Scientist: Which surface does the binder cover on our target, the plasmid pRiA4b Orf3-like domain-containing protein from Acidobacteria bacterium RBG_16_64_8?

Target: MMSLYELRVRVKDIEPPVWRELRLRGDTTLDKLHEVMQVAMGWTDSHLYLFHAGGEKYGEPDPEWEKVRDSARTTLEDIVRETGRSFVYEYDLGDSWMHEVTVSGPVEAAGRREAAGDERPRCTGGARACPPEDCGGPYRYQVLLKAISDSRHEEHDELLAWIGDDFDPEAFDARSVDAALEQMR

Starting 88-residue minibinder: SEERRRLRRSFKLFLYKLGEAAKEGTPEEYLEDLEYFSEKSEKLRELIEEVRGGEFPLRRLGKFSPEERLIRFRALERRLVEAFREEF

Predicted structure:
């Protein structure tokens, strides 16, 4: 019987919060979880990542980084069992997009016939648009948000032109994210 | 393919190392690695020719404050990522 877990993912250091709720199998490896995170946030998987749990780091192996455990050999259930139900996902080691991840479950409904169709990763909730890649990290993103919301800001016109007139920091559609997760396989 | 995944990972690692060197004001230490990736993408080759010609101030980043280095590096980083992704 395969267990499902629920994750609450919140981007650190930005207000109001950007967050997602996900449901996925406990045997999901951390490298696959990274792929799910990228789709759920709307990022492009163009940078390195790490998971930080229990004082350990998990990511892609590198001969020069001996203290990084292989994310492809560690599952969500392994983290829950060995370190607890709270860990950090870091995307882009230069910009340091830190995410607080909180785990709930397992959800016992996973054993039903109808639950067999729910074995794929799902997005069940969230709020707000992904901060744009290239914006310089969470503190620079806060600057960007203030600038585009205040027509008197000295960078208003420049930053609005850069990010686009149709960028809406409040935009989020769980069905669209869930559909994107279905297509990633 | 497995080759594409390995190349993408190598590029991500290179970007990270270049970014750290740029913050320290010494990004020219990684120009040989950038040339390696230029053999993989015509757009990267074009961008590297701009960098070698001084169009991006990589060779002069040491003149700038850490905050100014970061801004300039991110402009270059965006172009590098876009060029690489369009090819791989």

Colleague: Mostly loops, rich in acidic residues, which the binder meets with helices 1 and 5. All structures and binding effects here are computed estimates, still needing experimental confirmation.

Scientist: Take R9S+R85Q first. The binder's R9 rests against target E60, and R85 against target T44.

Colleague: The modelled interaction gets weaker. S9 hydrogen-bonds to E60, while Q85 only grazes T44 and S46. Losing positive charge near an acidic surface may hurt.

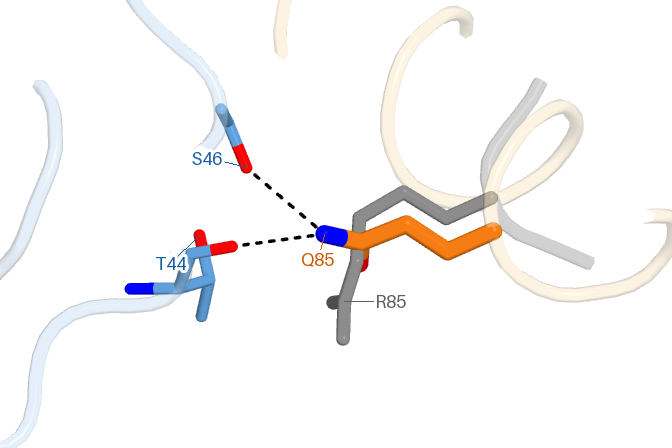
R85Q near target T44 and S46, with the old side chain gray, the new orange and target residues blue. In every panel, a dashed line is a polar contact in that particular model; the text counts only contacts that most of the models share.

Scientist: And K12R+Y16K+E77D? Binder K12 forms a salt bridge and backbone hydrogen bond with target D45 and lies along S46, H47 and L48. Y16 touches target L48 and L93; E77 touches H47, near D92.

Colleague: Far inferior by the score. No reliable placement emerges, so contacts cannot explain it.

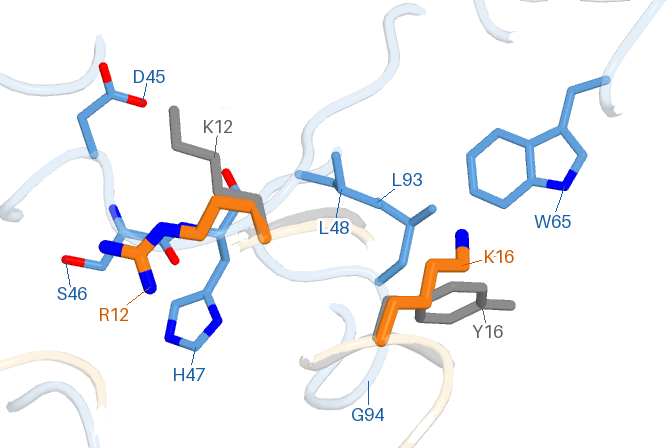
K12R+Y16K overlaid on the earlier pose, near target D45, L48 and L93.

Scientist: What about K12R+K23R? Besides K12's hold on target D45, this involves K23, which brushes target G94.

Colleague: It is expected to be a weaker binder. R12 keeps both D45 bonds but loses L48, and R23 finds no lasting partner. Arginine's broader tip may fit less well.

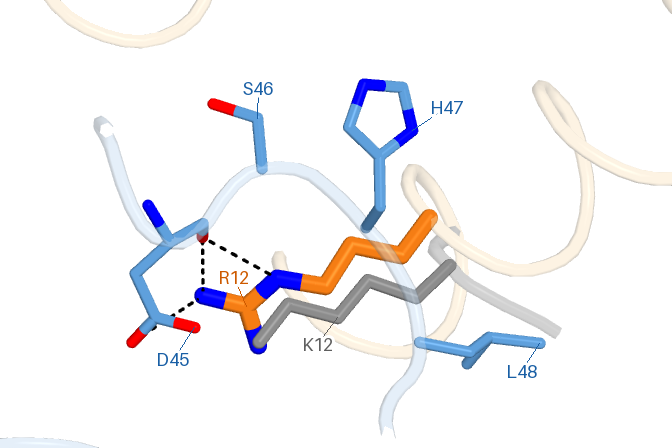
K12R beside target D45, S46, H47 and L48.

Scientist: In L70M+E77K, binder L70 has no regular partner, and E77 sits against target H47, close to the like-charged D92.

Colleague: The modelled interface improves, making this the running best. The binder shifts, and K77 forms salt bridges with target D92, D95 and D134. Binder R9 gains D62, while R74 trades D95 for R140. Turning repulsion into attraction is the likely cause, though M70, still unengaged, is not tested separately.

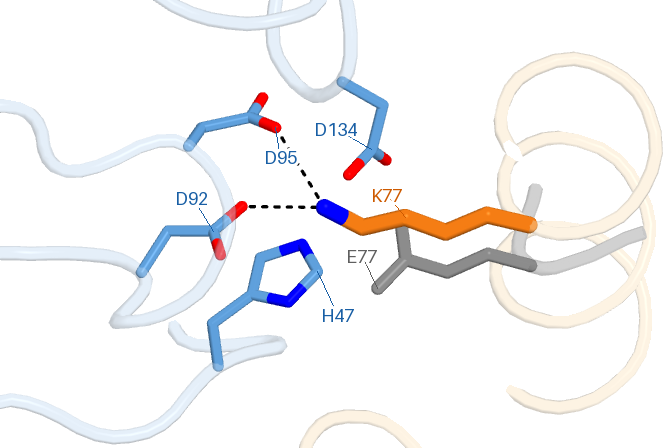
E77K among target H47, D92, D95 and D134.

Scientist: Building on that, Y16R+K17A+V81R? Y16 now touches target W65 and L93, K17 pairs with E64, and V81 skims S46, H47 and D134.

Colleague: The modelled interaction gets much weaker, with no dependable pose. Losing an aromatic contact and a salt bridge could contribute.

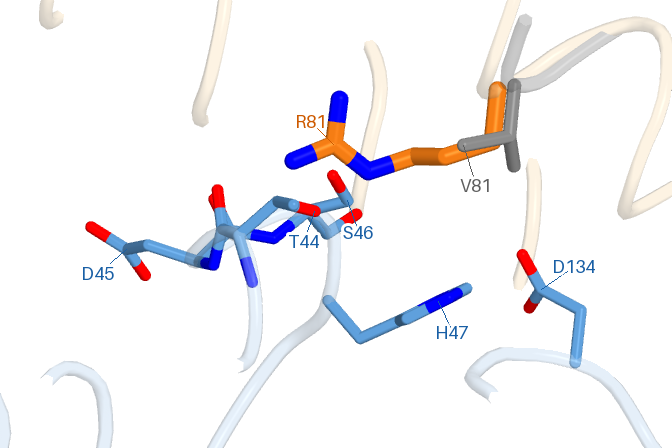
V81R overlaid on the earlier pose, near target S46, H47 and D134.

Scientist: How does R9V+Y16K+F88L fare? R9 meets target E60 and D62, Y16 meets W65 and L93, and F88 has no stable contact.

Colleague: By the score, it is inferior. In a shifted pose, V9 touches target L48 and E60, but K16 and L88 engage nothing. Lysine probably replaces the ring poorly on that hydrophobic patch.

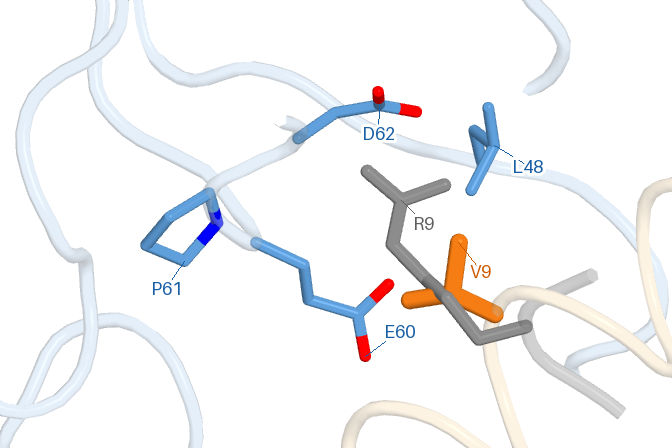
R9V near target L48, E60 and D62.

Scientist: Consider K12A+L15M+R74Q. K12 grips target D45, L15 grazes H47, and R74 leans on the like-charged R140.

Colleague: Expect a much weaker binder. A12 retains target H47 and L48 but cannot bond to D45 as lysine does, plausibly the main cost. M15 still grazes H47, and Q74 hydrogen-bonds to D95.

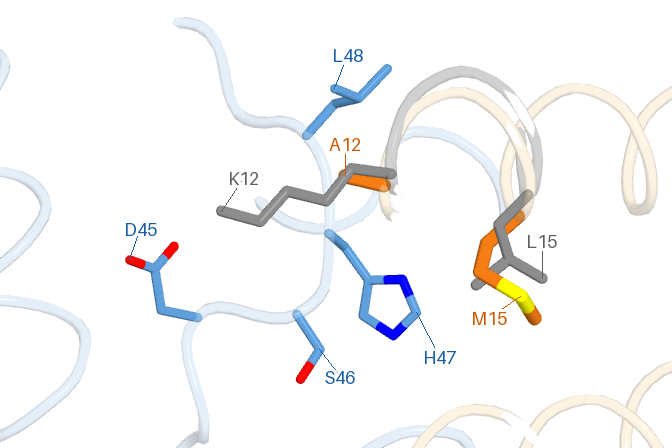
K12A+L15M beside target D45, H47 and L48.

Scientist: Then L13I+L15Y+K17S? L13 touches target W65, L15 brushes H47, and K17 pairs with E64.

Colleague: The modelled interface deteriorates sharply. I13 meets target L48, and Y15 gains S46, H47 and a hydrogen bond to D134. But the E64 bridge goes, and the displaced binder loses K12's backbone bond to D45. Tyrosine's bulk may push helix 1 aside.

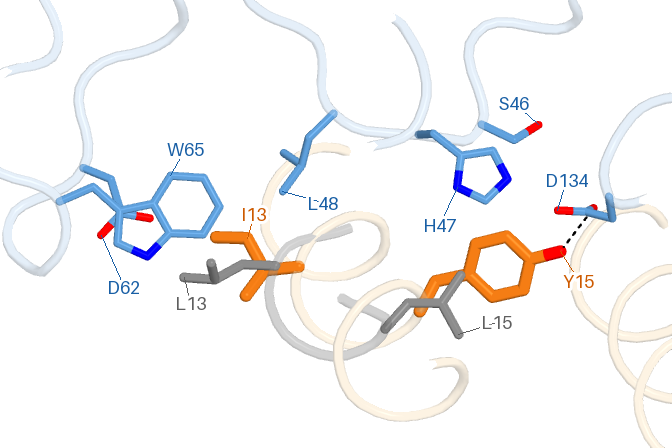
L15Y+L13I near target H47, L48, W65 and D134.

Scientist: What happens with K12F+R78Y+F88T? K12 holds target D45, R78 bonds to D134's backbone and touches W162, and F88 is unengaged.

Colleague: It is greatly inferior by the score. The pose moves; F12 covers target S46 through L48 without D45, and neither Y78 nor T88 keeps a partner. Rings seem poor substitutes for these polar bonds.

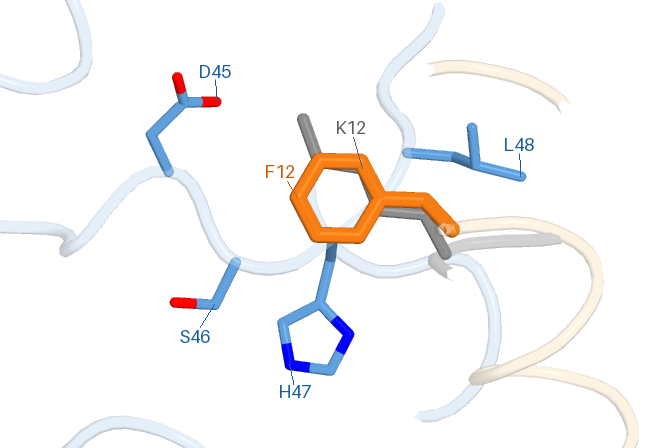
K12F beside target D45, S46, H47 and L48.

Scientist: And K12G+F88L, changing the lysine on target D45 and the unengaged phenylalanine?

Colleague: The modelled interaction gets far weaker. G12 just brushes target L48, and the binder slides. Since position 88 stays out of contact, the missing lysine is the likely reason, although glycine can also destabilize helices.

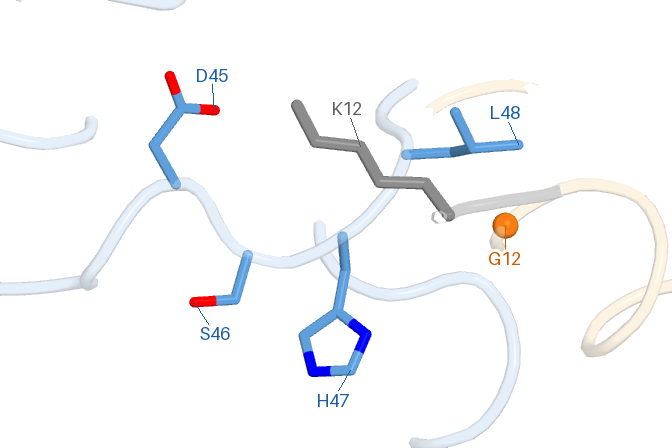
K12G beside target D45 and L48.

Scientist: Next comes K12I+L13V+R74Q, whose old residues meet target D45, W65 and R140, respectively.

Colleague: That is expected to be a far weaker binder. Its placement is too uncertain to read contacts, though isoleucine cannot form a salt bridge.

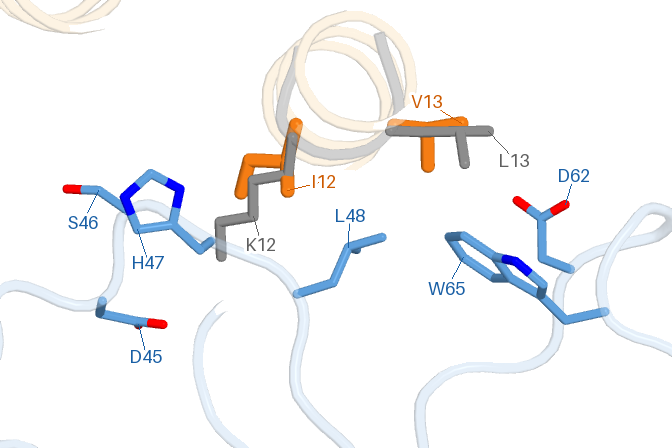
K12I+L13V near target D45, L48 and W65.

Scientist: How about R9M+L13Y+Y16L? R9 meets target E60 and D62, L13 touches W65, and Y16 touches W65 and L93.

Colleague: Here the modelled interface deteriorates badly. M9 and Y13 both reach target L48 and D62, but L16 loses contact, and the shifted K12 loses its backbone bond to D45. Hydrophobicity alone may not suffice at position 16.

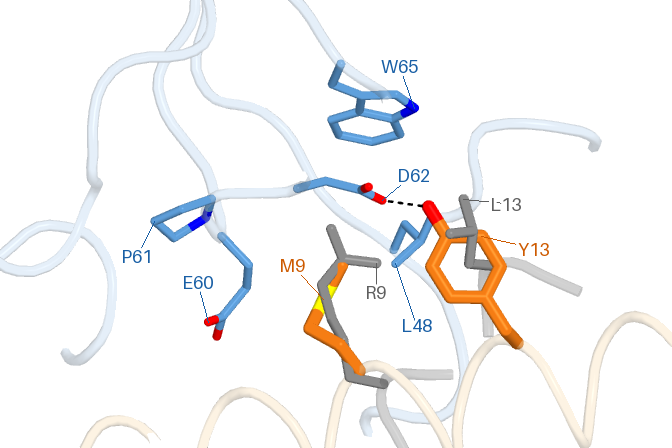
R9M+L13Y near target L48, E60, D62 and W65.

Scientist: With R9F+K12E+L13A, we replace the partners of target E60 and D62, of D45, and of W65.

Colleague: The result is far inferior by the score. In an altered pose, F9 spreads across target L48, E60, D62 and W65, while A13 hardly touches. E12 hydrogen-bonds to H47 but loses D45, which presumably repels it.

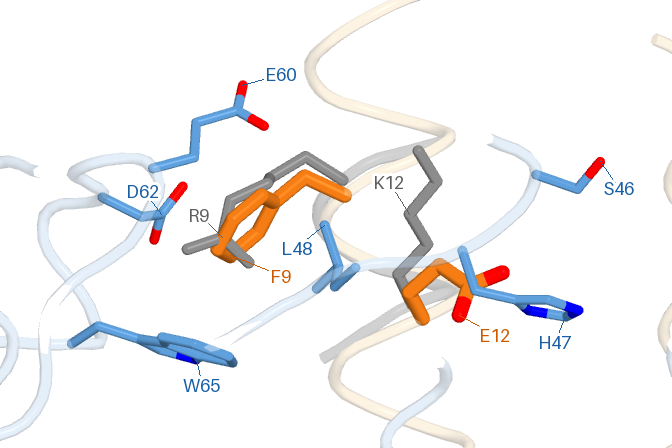
K12E+R9F near target H47, L48 and W65, with the old binder overlaid on the new pose.

Scientist: What of K12Y+Y16A+F88M? K12 bonds to target D45, Y16 covers W65 and L93, and F88 is free.

Colleague: The modelled interaction gets much weaker, and no trustworthy arrangement appears. Removing the charge and the ring together may leave helix 1 unanchored.

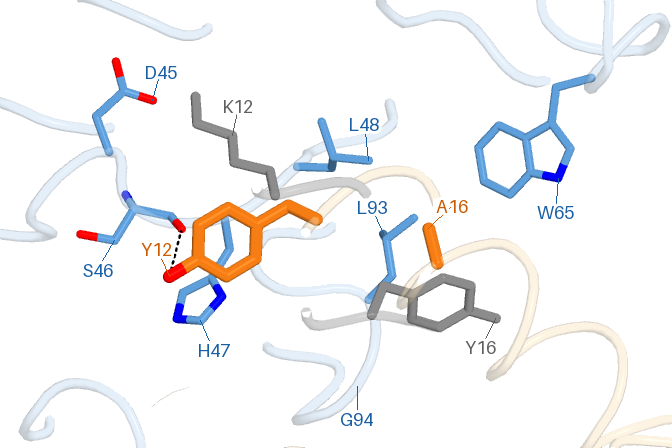
K12Y+Y16A near target D45, W65 and L93.

Scientist: Now L13V+R74Y+V81T. L13 touches target W65, R74 lies against R140, and V81 skims S46, H47 and D134.

Colleague: This is expected to be a stronger binder and becomes the running best. V13 meets target L48, Y74 rests against G136 and R140, and T81 skims the same residues, though R78 loses its D134 backbone bond. Tyrosine plausibly keeps contact with R140 without the repulsion, but no substitution is isolated.

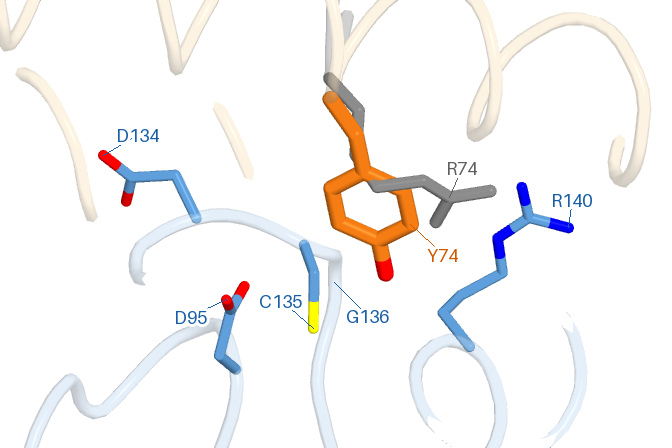
R74Y beside target G136 and R140.

Scientist: From there, K77N+R78N? K77 bridges target D92, D95 and D134; R78 touches D134 and W162.

Colleague: The modelled interface deteriorates greatly. The asparagines contact only target D134, N77 faintly. They are probably too short, and lack the charge this acidic cluster favors.

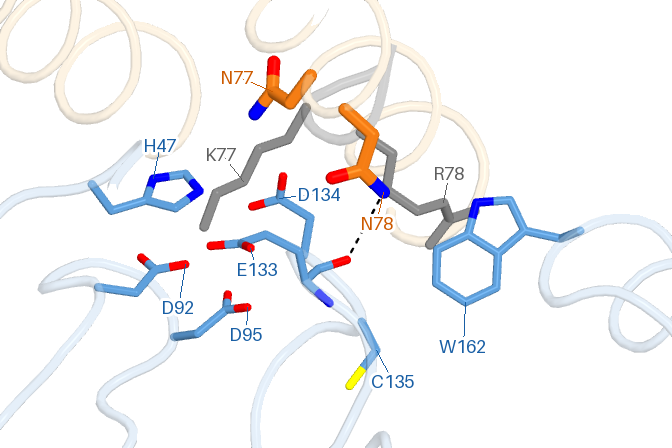
K77N+R78N near target D92, D95, D134 and W162.

Scientist: And V13L+K77R+T81V? V13 touches target L48, K77 bridges the aspartates, and T81 grazes S46, H47 and D134.

Colleague: Inferior by the score. L13 returns to target W65, V81 grazes as before, and R77 keeps the bridges while adding H47. The contacts offer no clear explanation, but the result hints that Y74 may not account for the whole earlier gain.

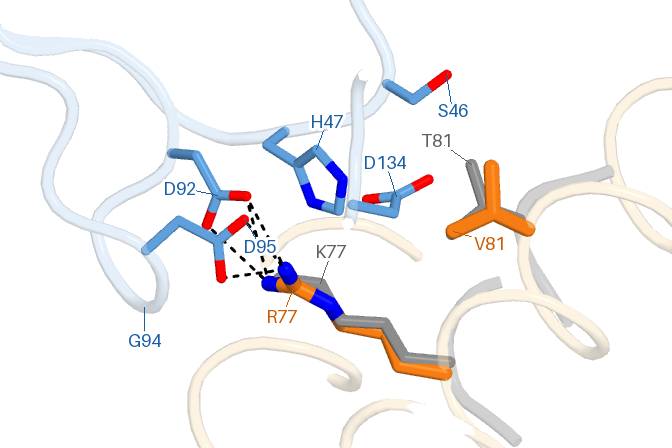
K77R+T81V near target H47, D92, D95 and D134.

Scientist: What about R9H+K17R? R9 now forms salt bridges with target E60 and D62, and K17 with E64.

Colleague: The modelled interaction is essentially unchanged, so the running best stays. H9 hydrogen-bonds to target D62, R17 preserves the E64 bridge, and V13 gains W65, perhaps offsetting the lost bridges.

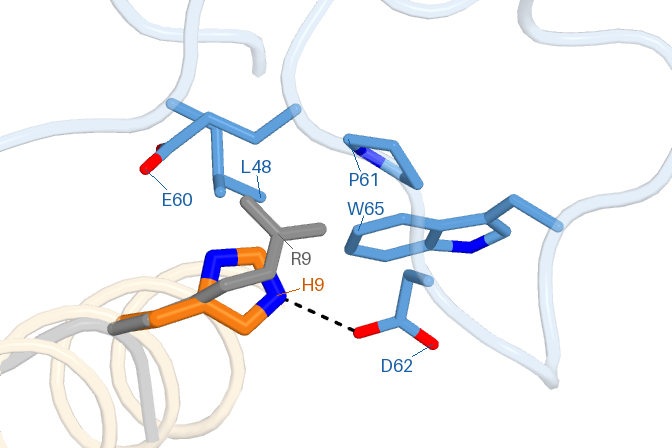
R9H near target E60 and D62.

Scientist: Which design comes out best overall?

Colleague: The one carrying L13V+L70M+R74Y+E77K+V81T. It is far superior to the start by the score, with a confidently predicted interface.

Final sequence: SEERRRLRRSFKVFLYKLGEAAKEGTPEEYLEDLEYFSEKSEKLRELIEEVRGGEFPLRRLGKFSPEERMIRFYALKRRLTEAFREEF

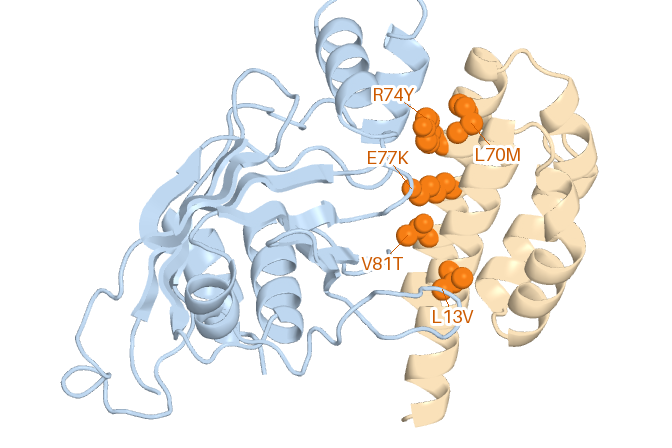
The final complex, target pale blue and binder pale orange, with side chains changed from the start as orange spheres.

Scientist: So what does this target want from a binder?

Colleague: The predictions favor positive charge facing its acidic loops: binder K12 at target D45, and K77 among D92, D95 and D134. They favor Y16 over target W65 and L93, compact V13 against L48, neutral aromatic Y74 beside R140, and long R78 reaching W162. Binder position 17 takes lysine or arginine for target E64, while position 9 accepts arginine or histidine near D62.

They disfavor replacing K12 or Y16, putting an acid at position 77, and shortening 77 and 78 to neutral side chains. Because substitutions always come in groups here, each single-position preference remains an inference.